# An antibody Fv against a DUF4258 domain protein

The target is a DUF4258 domain-containing protein from the Brucella/Ochrobactrum group.

Target sequence: MNLTAHASARMQQRAFPRHVVEAIMQYGAGQIVRGAESIMLDRRALRMAAEVDNRLAIELERYRGAYVIVGDSGQIVAVARRKRRLKH

Starting Fv, with heavy (H:) and light (L:) chains each numbered sequentially: VH: QVHLQQSGAELLRPGTSVKMSCKASGYIGINLILGWTKQRPGHGLEWIGDINLYYRQINYNEKFKGKATLTADKSSSTAYMQFSSLTSEDSAIYYCARAVPLYSDGQFYVYWGQGTSVTVSS VL: DIILTQDELSNPVTSGESVSISCRSSKSLVDSDGNTYLNWFLQRPGQSPQLLIYLASNRLSGVSDRFSGSGSGTDFTLEISRVKAEDVGVYYCQQRLESPLTFGGGTKLEIK

Every structure and outcome here is a computed prediction, not a laboratory measurement.

## The heavy-chain loops and CDR-L2

Round 1 pairs H:Y54G in CDR-H2 with H:L102I in CDR-H3. H:Y54 has no consistent target contact, while H:L102 rests against the target's D53 (target residues carry no prefix). The predicted effect on binding is strongly detrimental, so the starting design remains the incumbent, or best so far. The variant cannot be placed reliably on the target. Glycine may loosen its loop, or isoleucine's branch near the backbone may fit poorly.

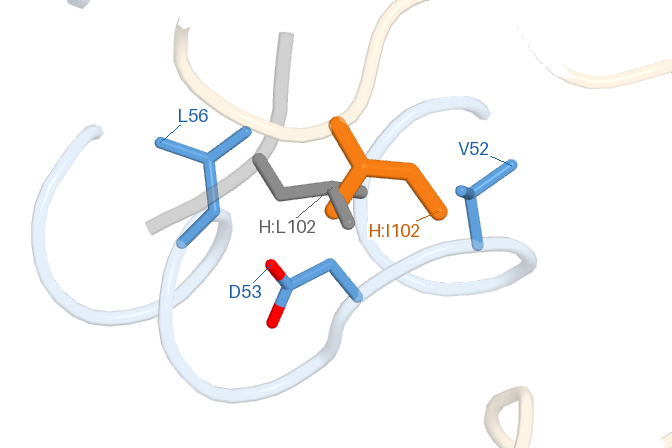
H:L102I beside V52, D53 and L56, with the old side chain gray, the new one orange and target residues blue. Each close-up shows one of several predicted models, with close polar atoms joined by dashes; the description keeps to bonds found in a majority of the models.

Round 2 tries H:Q107F and L:S61L. H:Q107, in CDR-H3, hydrogen-bonds to E22. L:S61, in CDR-L2, lies against V52 and hydrogen-bonds to the backbone of A50, V52, D53 and N54. For this binder, the pair is predicted to hinder binding. No dependable pose emerges, though leucine could plausibly crowd a site so close to the target backbone.

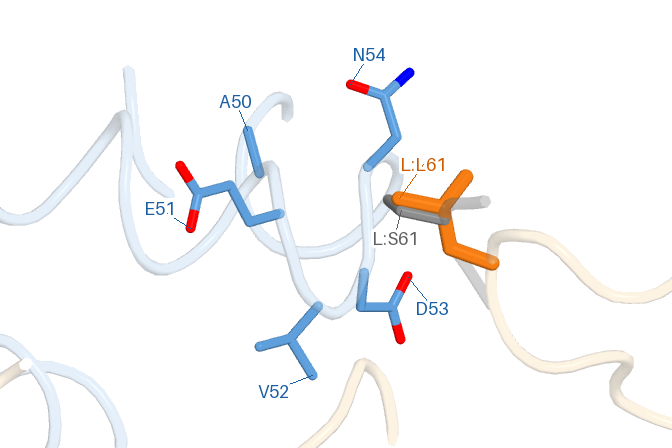
L:S61L beside the target stretch from A50 to N54.

Round 3 brings H:N31V in CDR-H1 and H:A99H in CDR-H3. H:N31 grazes E22, M25 and Q26, and H:A99 grazes Q26. The predicted outcome is a steep decline in binding. The pose is uncertain, and such faint original contacts do not explain the loss.

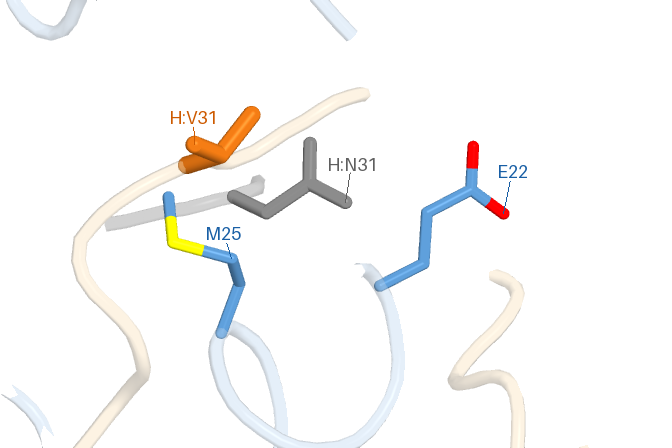
H:N31V near E22 and M25, with the variant laid onto the earlier design's pose.

## The side chains of E22, R55 and Q26

Round 4 tests H:Q107Y alone, replacing the glutamine that hydrogen-bonds to E22. The predicted effect on binding is neutral, and the incumbent stays. The tyrosine leans on E22 instead, while H:Y55 loses its contact with G74. Since an aromatic ring is tolerated here, suspicion for round 2 shifts toward L:S61L.

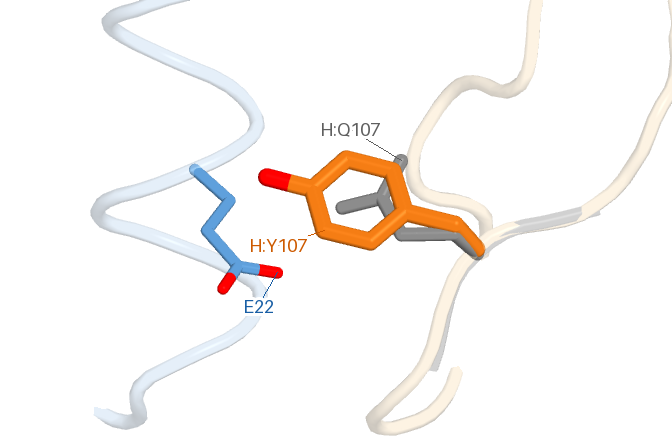
H:Q107Y beside E22.

Round 5 makes L:N58H in CDR-L2, where asparagine hydrogen-bonds to R55. The replacement is predicted to be binding-neutral and is not kept. Histidine lies against R55, suggesting that surface contact can stand in for the bond.

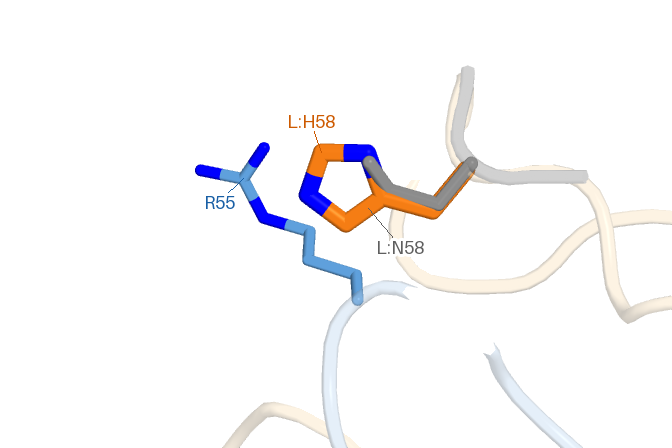
L:N58H beside R55.

Round 6 introduces H:R98K at the base of CDR-H3, where arginine hydrogen-bonds to Q26. The predicted outcome is an improvement, and this variant becomes the incumbent. Lysine keeps the bond, and new hydrogen bonds form from the backbones of H:Y27, H:I30 and H:P101 to Q26, M25 and Y27, respectively. The slimmer side chain, still positively charged, may let both loops settle closer to this helix.

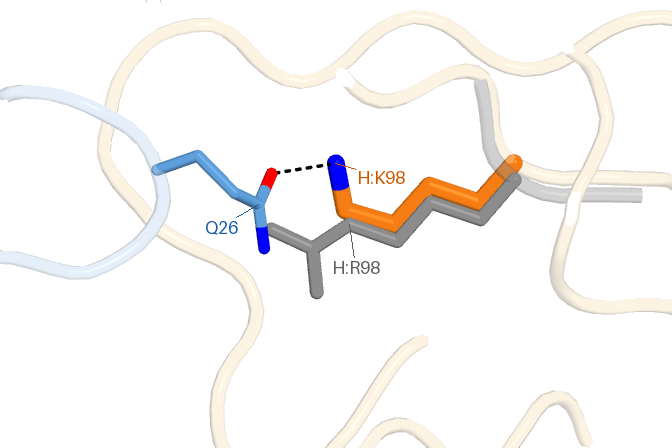
H:R98K beside Q26.

## Around M25 and D53

Round 7 combines H:G29T in CDR-H1 with H:Y55P in CDR-H2. H:G29 skims M25 and Q26, while H:Y55 touches M1 and N2 and hydrogen-bonds to the N2 backbone. The predicted effect is neutral, so neither is kept. Threonine hydrogen-bonds to the M25 and Q26 backbone, proline only brushes S73 and G74, and H:Y54 reaches D72 and S73. However, H:Y27 and H:I30 lose their recently gained backbone bonds, so gains and losses may cancel.

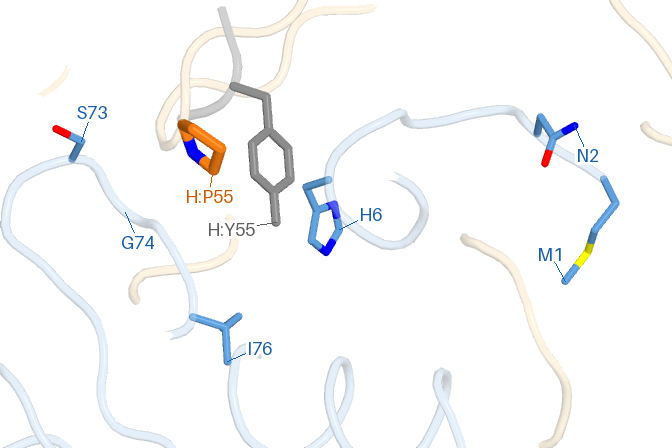
H:Y55P with nearby target residues including M1, N2, S73 and G74.

Round 8 tries H:G29F, at the glycine skimming M25 and Q26, with H:D105L in CDR-H3, where aspartate hydrogen-bonds to H19. The pair is predicted to hinder binding severely, and the placement becomes unreliable. Phenylalanine may be too large beside the helix, or leucine too nonpolar beside H19.

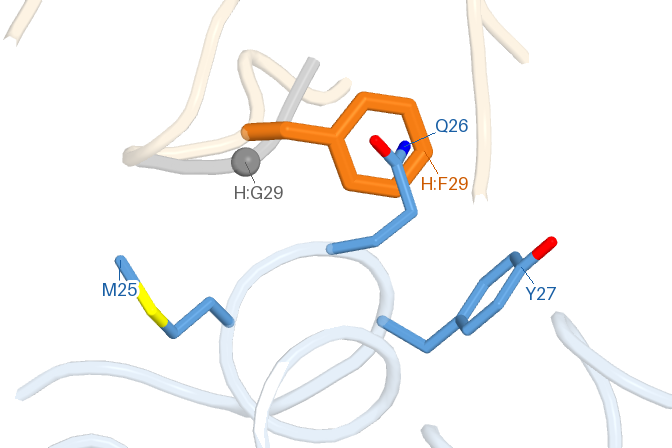
H:G29F near M25, Q26 and Y27, with the variant laid onto the earlier design's pose.

Round 9 makes L:Y54R, replacing a framework tyrosine that both rests on D53 and hydrogen-bonds to it. The predicted outcome is a sharp decline, with no trustworthy pose. Although arginine could in principle form a salt bridge with aspartate, this site seems to need the tyrosine's rigid ring and well-placed hydroxyl.

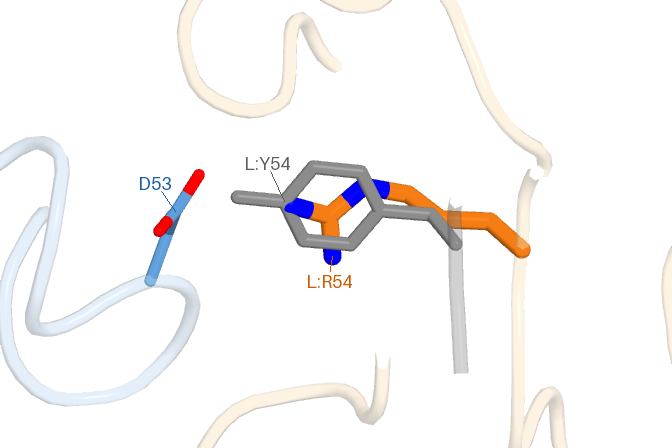
L:Y54R beside D53.

Round 10 pairs H:S104F in CDR-H3 with L:S61R. H:S104 grazes H19, while L:S61 touches E51 and V52 and bonds to the backbone of A50 and V52 through N54. The predicted effect on binding is detrimental. Phenylalanine meets R55. Arginine stays against E51 and V52 but keeps only the backbone-to-backbone bond with V52. The H:I28 backbone gains a bond to Q26, while H:D105 comes close to the similarly charged E22. Crowding at L:61 or this repulsion could be responsible.

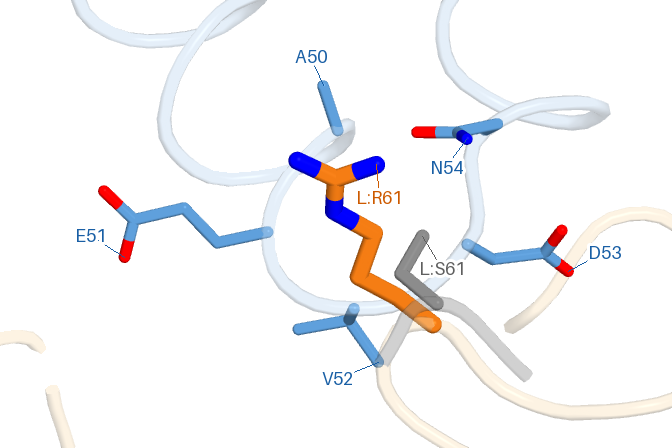
L:S61R beside target residues A50 to N54.

## CDR-H1 and the surface from R44 to D53

Round 11 changes CDR-H1 with H:Y27H and H:G29P. H:Y27 lies against Y27, R44 and M48 and hydrogen-bonds to Q26, Y27 and R44, whereas H:G29 only skims M25 and Q26. The pair is predicted to be binding-neutral and is set aside. Histidine still touches Y27 and M48 and bonds to the Q26 backbone, and proline rests on Q26, perhaps offsetting lost backbone bonds from H:I30 and H:P101. The R44 contact appears dispensable.

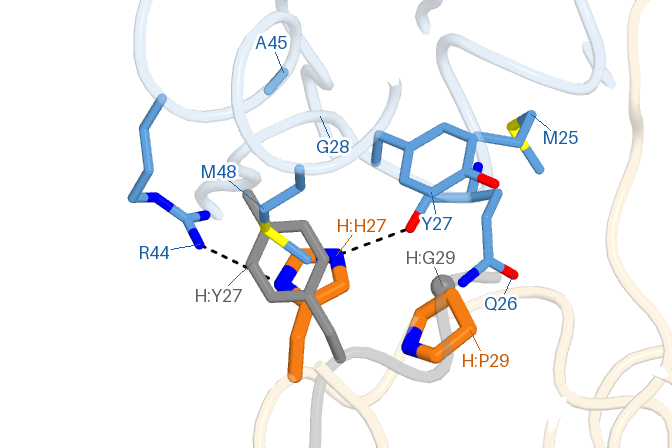
H:Y27H and H:G29P with nearby target residues including M25, Q26, Y27, R44 and M48.

Round 12 combines H:Y27V, at the tyrosine spanning Q26, Y27, R44 and M48, with H:L102Y, at the leucine on D53. The predicted outcome is a large decline, and the pose is unresolved. Valine may be too short to reach M48. Alternatively, H:102 may need leucine's shape, as round 1 also hints.

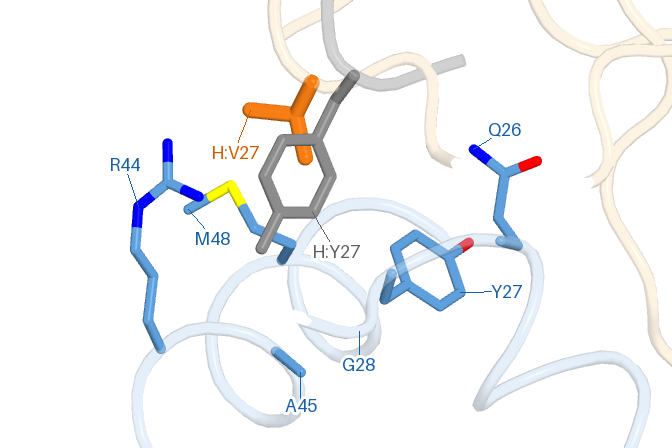
H:Y27V near Q26, Y27, R44 and M48.

Round 13 tries H:Y27L at that same CDR-H1 tyrosine, together with L:Y54N at the tyrosine bonded to D53. The predicted effect is strongly detrimental. Leucine touches M48 and E51, asparagine makes no lasting contact, and the bonds from H:P101 to Y27 and from the L:S61 side chain to V52 disappear. Given round 9, losing L:Y54 is the likelier cause.

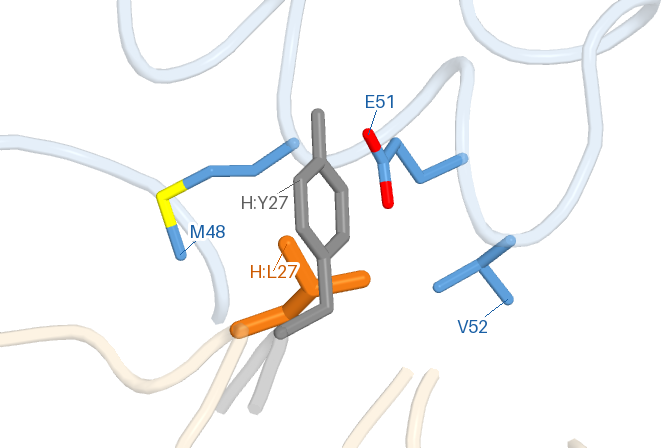
H:Y27L near M48, E51 and V52, with the old binder laid onto the new pose.

Round 14 makes H:Y111W in CDR-H3, where tyrosine just brushes V52. The replacement is predicted to be binding-neutral and is not kept. Tryptophan also just brushes V52, so its larger ring apparently adds little, and H:P101 loses its bond to Y27.

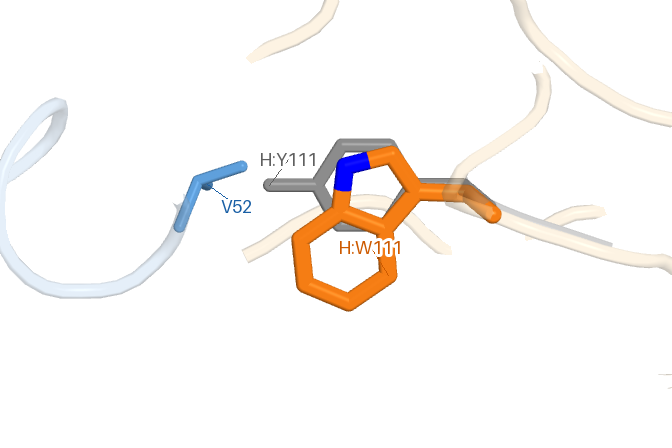
H:Y111W near V52.

Round 15 tests L:S61A, removing the hydroxyl from the serine that hydrogen-bonds along the backbone between A50 and N54. The predicted outcome is essentially no change, and serine stays. Alanine keeps the contact and backbone-to-backbone bond with V52, while H:Y27 no longer rests on R44. Taken with the leucine and arginine variants, this suggests that small size matters more here than the hydroxyl.

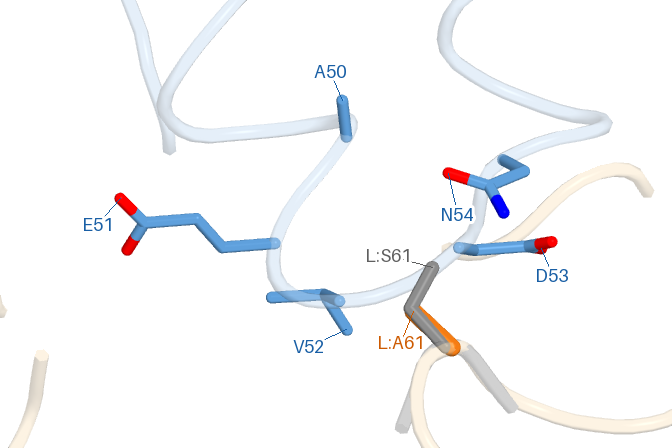
L:S61A beside target residues A50 to N54.

## The surface around H19, M48 and E59

Round 16 pairs H:Y27L with H:D105S. The tyrosine contacts Q26, Y27, R44 and M48, and the aspartate hydrogen-bonds to H19. The predicted effect on binding is favorable, and both replacements join H:R98K in the incumbent. Leucine keeps the backbone bond to Q26 and the contact with M48. Serine only grazes H19, but the H:S104 backbone now bonds to H19 and E59, and H:P101 rests on Y27. Removing a negative charge near E22 and E59 may help CDR-H3 settle, though neither replacement is tested alone. The result also points further toward L:Y54N as the problem in round 13.

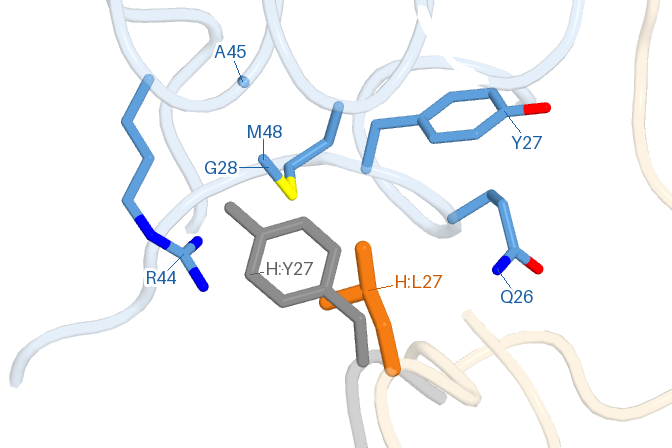
H:Y27L near Q26, Y27, R44 and M48.

Round 17 tries H:D50V in CDR-H2 and H:Y103W in CDR-H3. H:D50 has no regular target contact, while H:Y103 lies against R55, L56 and E59 and bonds through its backbone to D53. The pair is predicted to hinder binding greatly, and no reliable placement is found. Tryptophan may overfill the site, or valine may disturb the antibody's own structure.

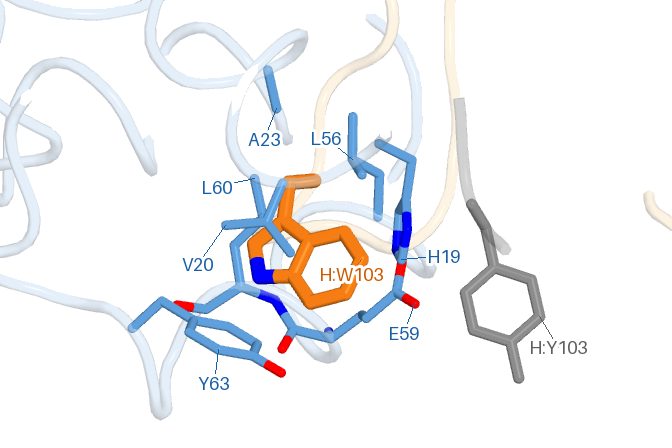
H:Y103W near H19, A23, L56 and E59, with the variant laid onto the earlier design's pose.

## What the target wants from a binder

The best design comes from round 16 and carries H:Y27L, H:R98K and H:D105S. It is predicted to bind far better than the start, with moderate confidence in its modelled interface.

Final sequence: VH: QVHLQQSGAELLRPGTSVKMSCKASGLIGINLILGWTKQRPGHGLEWIGDINLYYRQINYNEKFKGKATLTADKSSSTAYMQFSSLTSEDSAIYYCAKAVPLYSSGQFYVYWGQGTSVTVSS VL: DIILTQDELSNPVTSGESVSISCRSSKSLVDSDGNTYLNWFLQRPGQSPQLLIYLASNRLSGVSDRFSGSGSGTDFTLEISRVKAEDVGVYYCQQRLESPLTFGGGTKLEIK

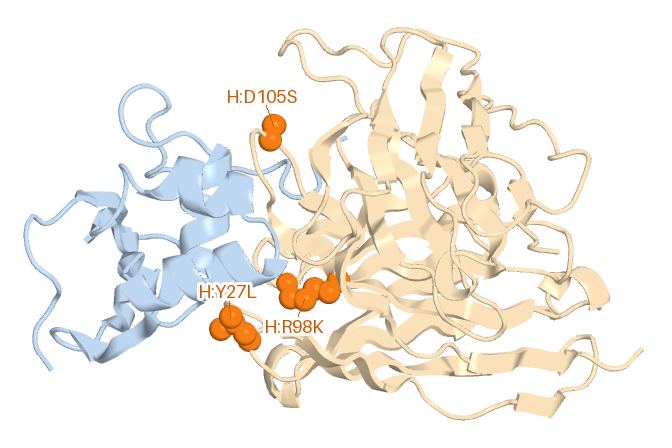
The whole final complex, with the target pale blue, the binder pale orange and side chains that differ from the start as orange spheres.

The predictions favor a close fit along the helix from H19 to Y27. H:K98 bonds to Q26 and outperforms arginine, while the backbones of H:L27, H:I30, H:P101 and H:S104 supply further hydrogen bonds. Nonpolar side chains complete the fit, with H:L27 on M48, H:I30 on M25, I39 and V70, and H:V100 and H:P101 on Q26. A small, uncharged polar residue appears to suit H:105.

Around V52 and D53, the predictions favor tyrosine at L:54, the clearest single requirement, and serine or alanine at L:61. Keeping H:L102 and H:Y103 also looks prudent, although both are changed only in paired replacements. H:107, H:111 and L:58 accept the aromatic substitutes tested alone, without gain.

The models argue against replacing L:Y54 and, more tentatively, against bulky side chains at L:61 or H:29 and negative charge near E22.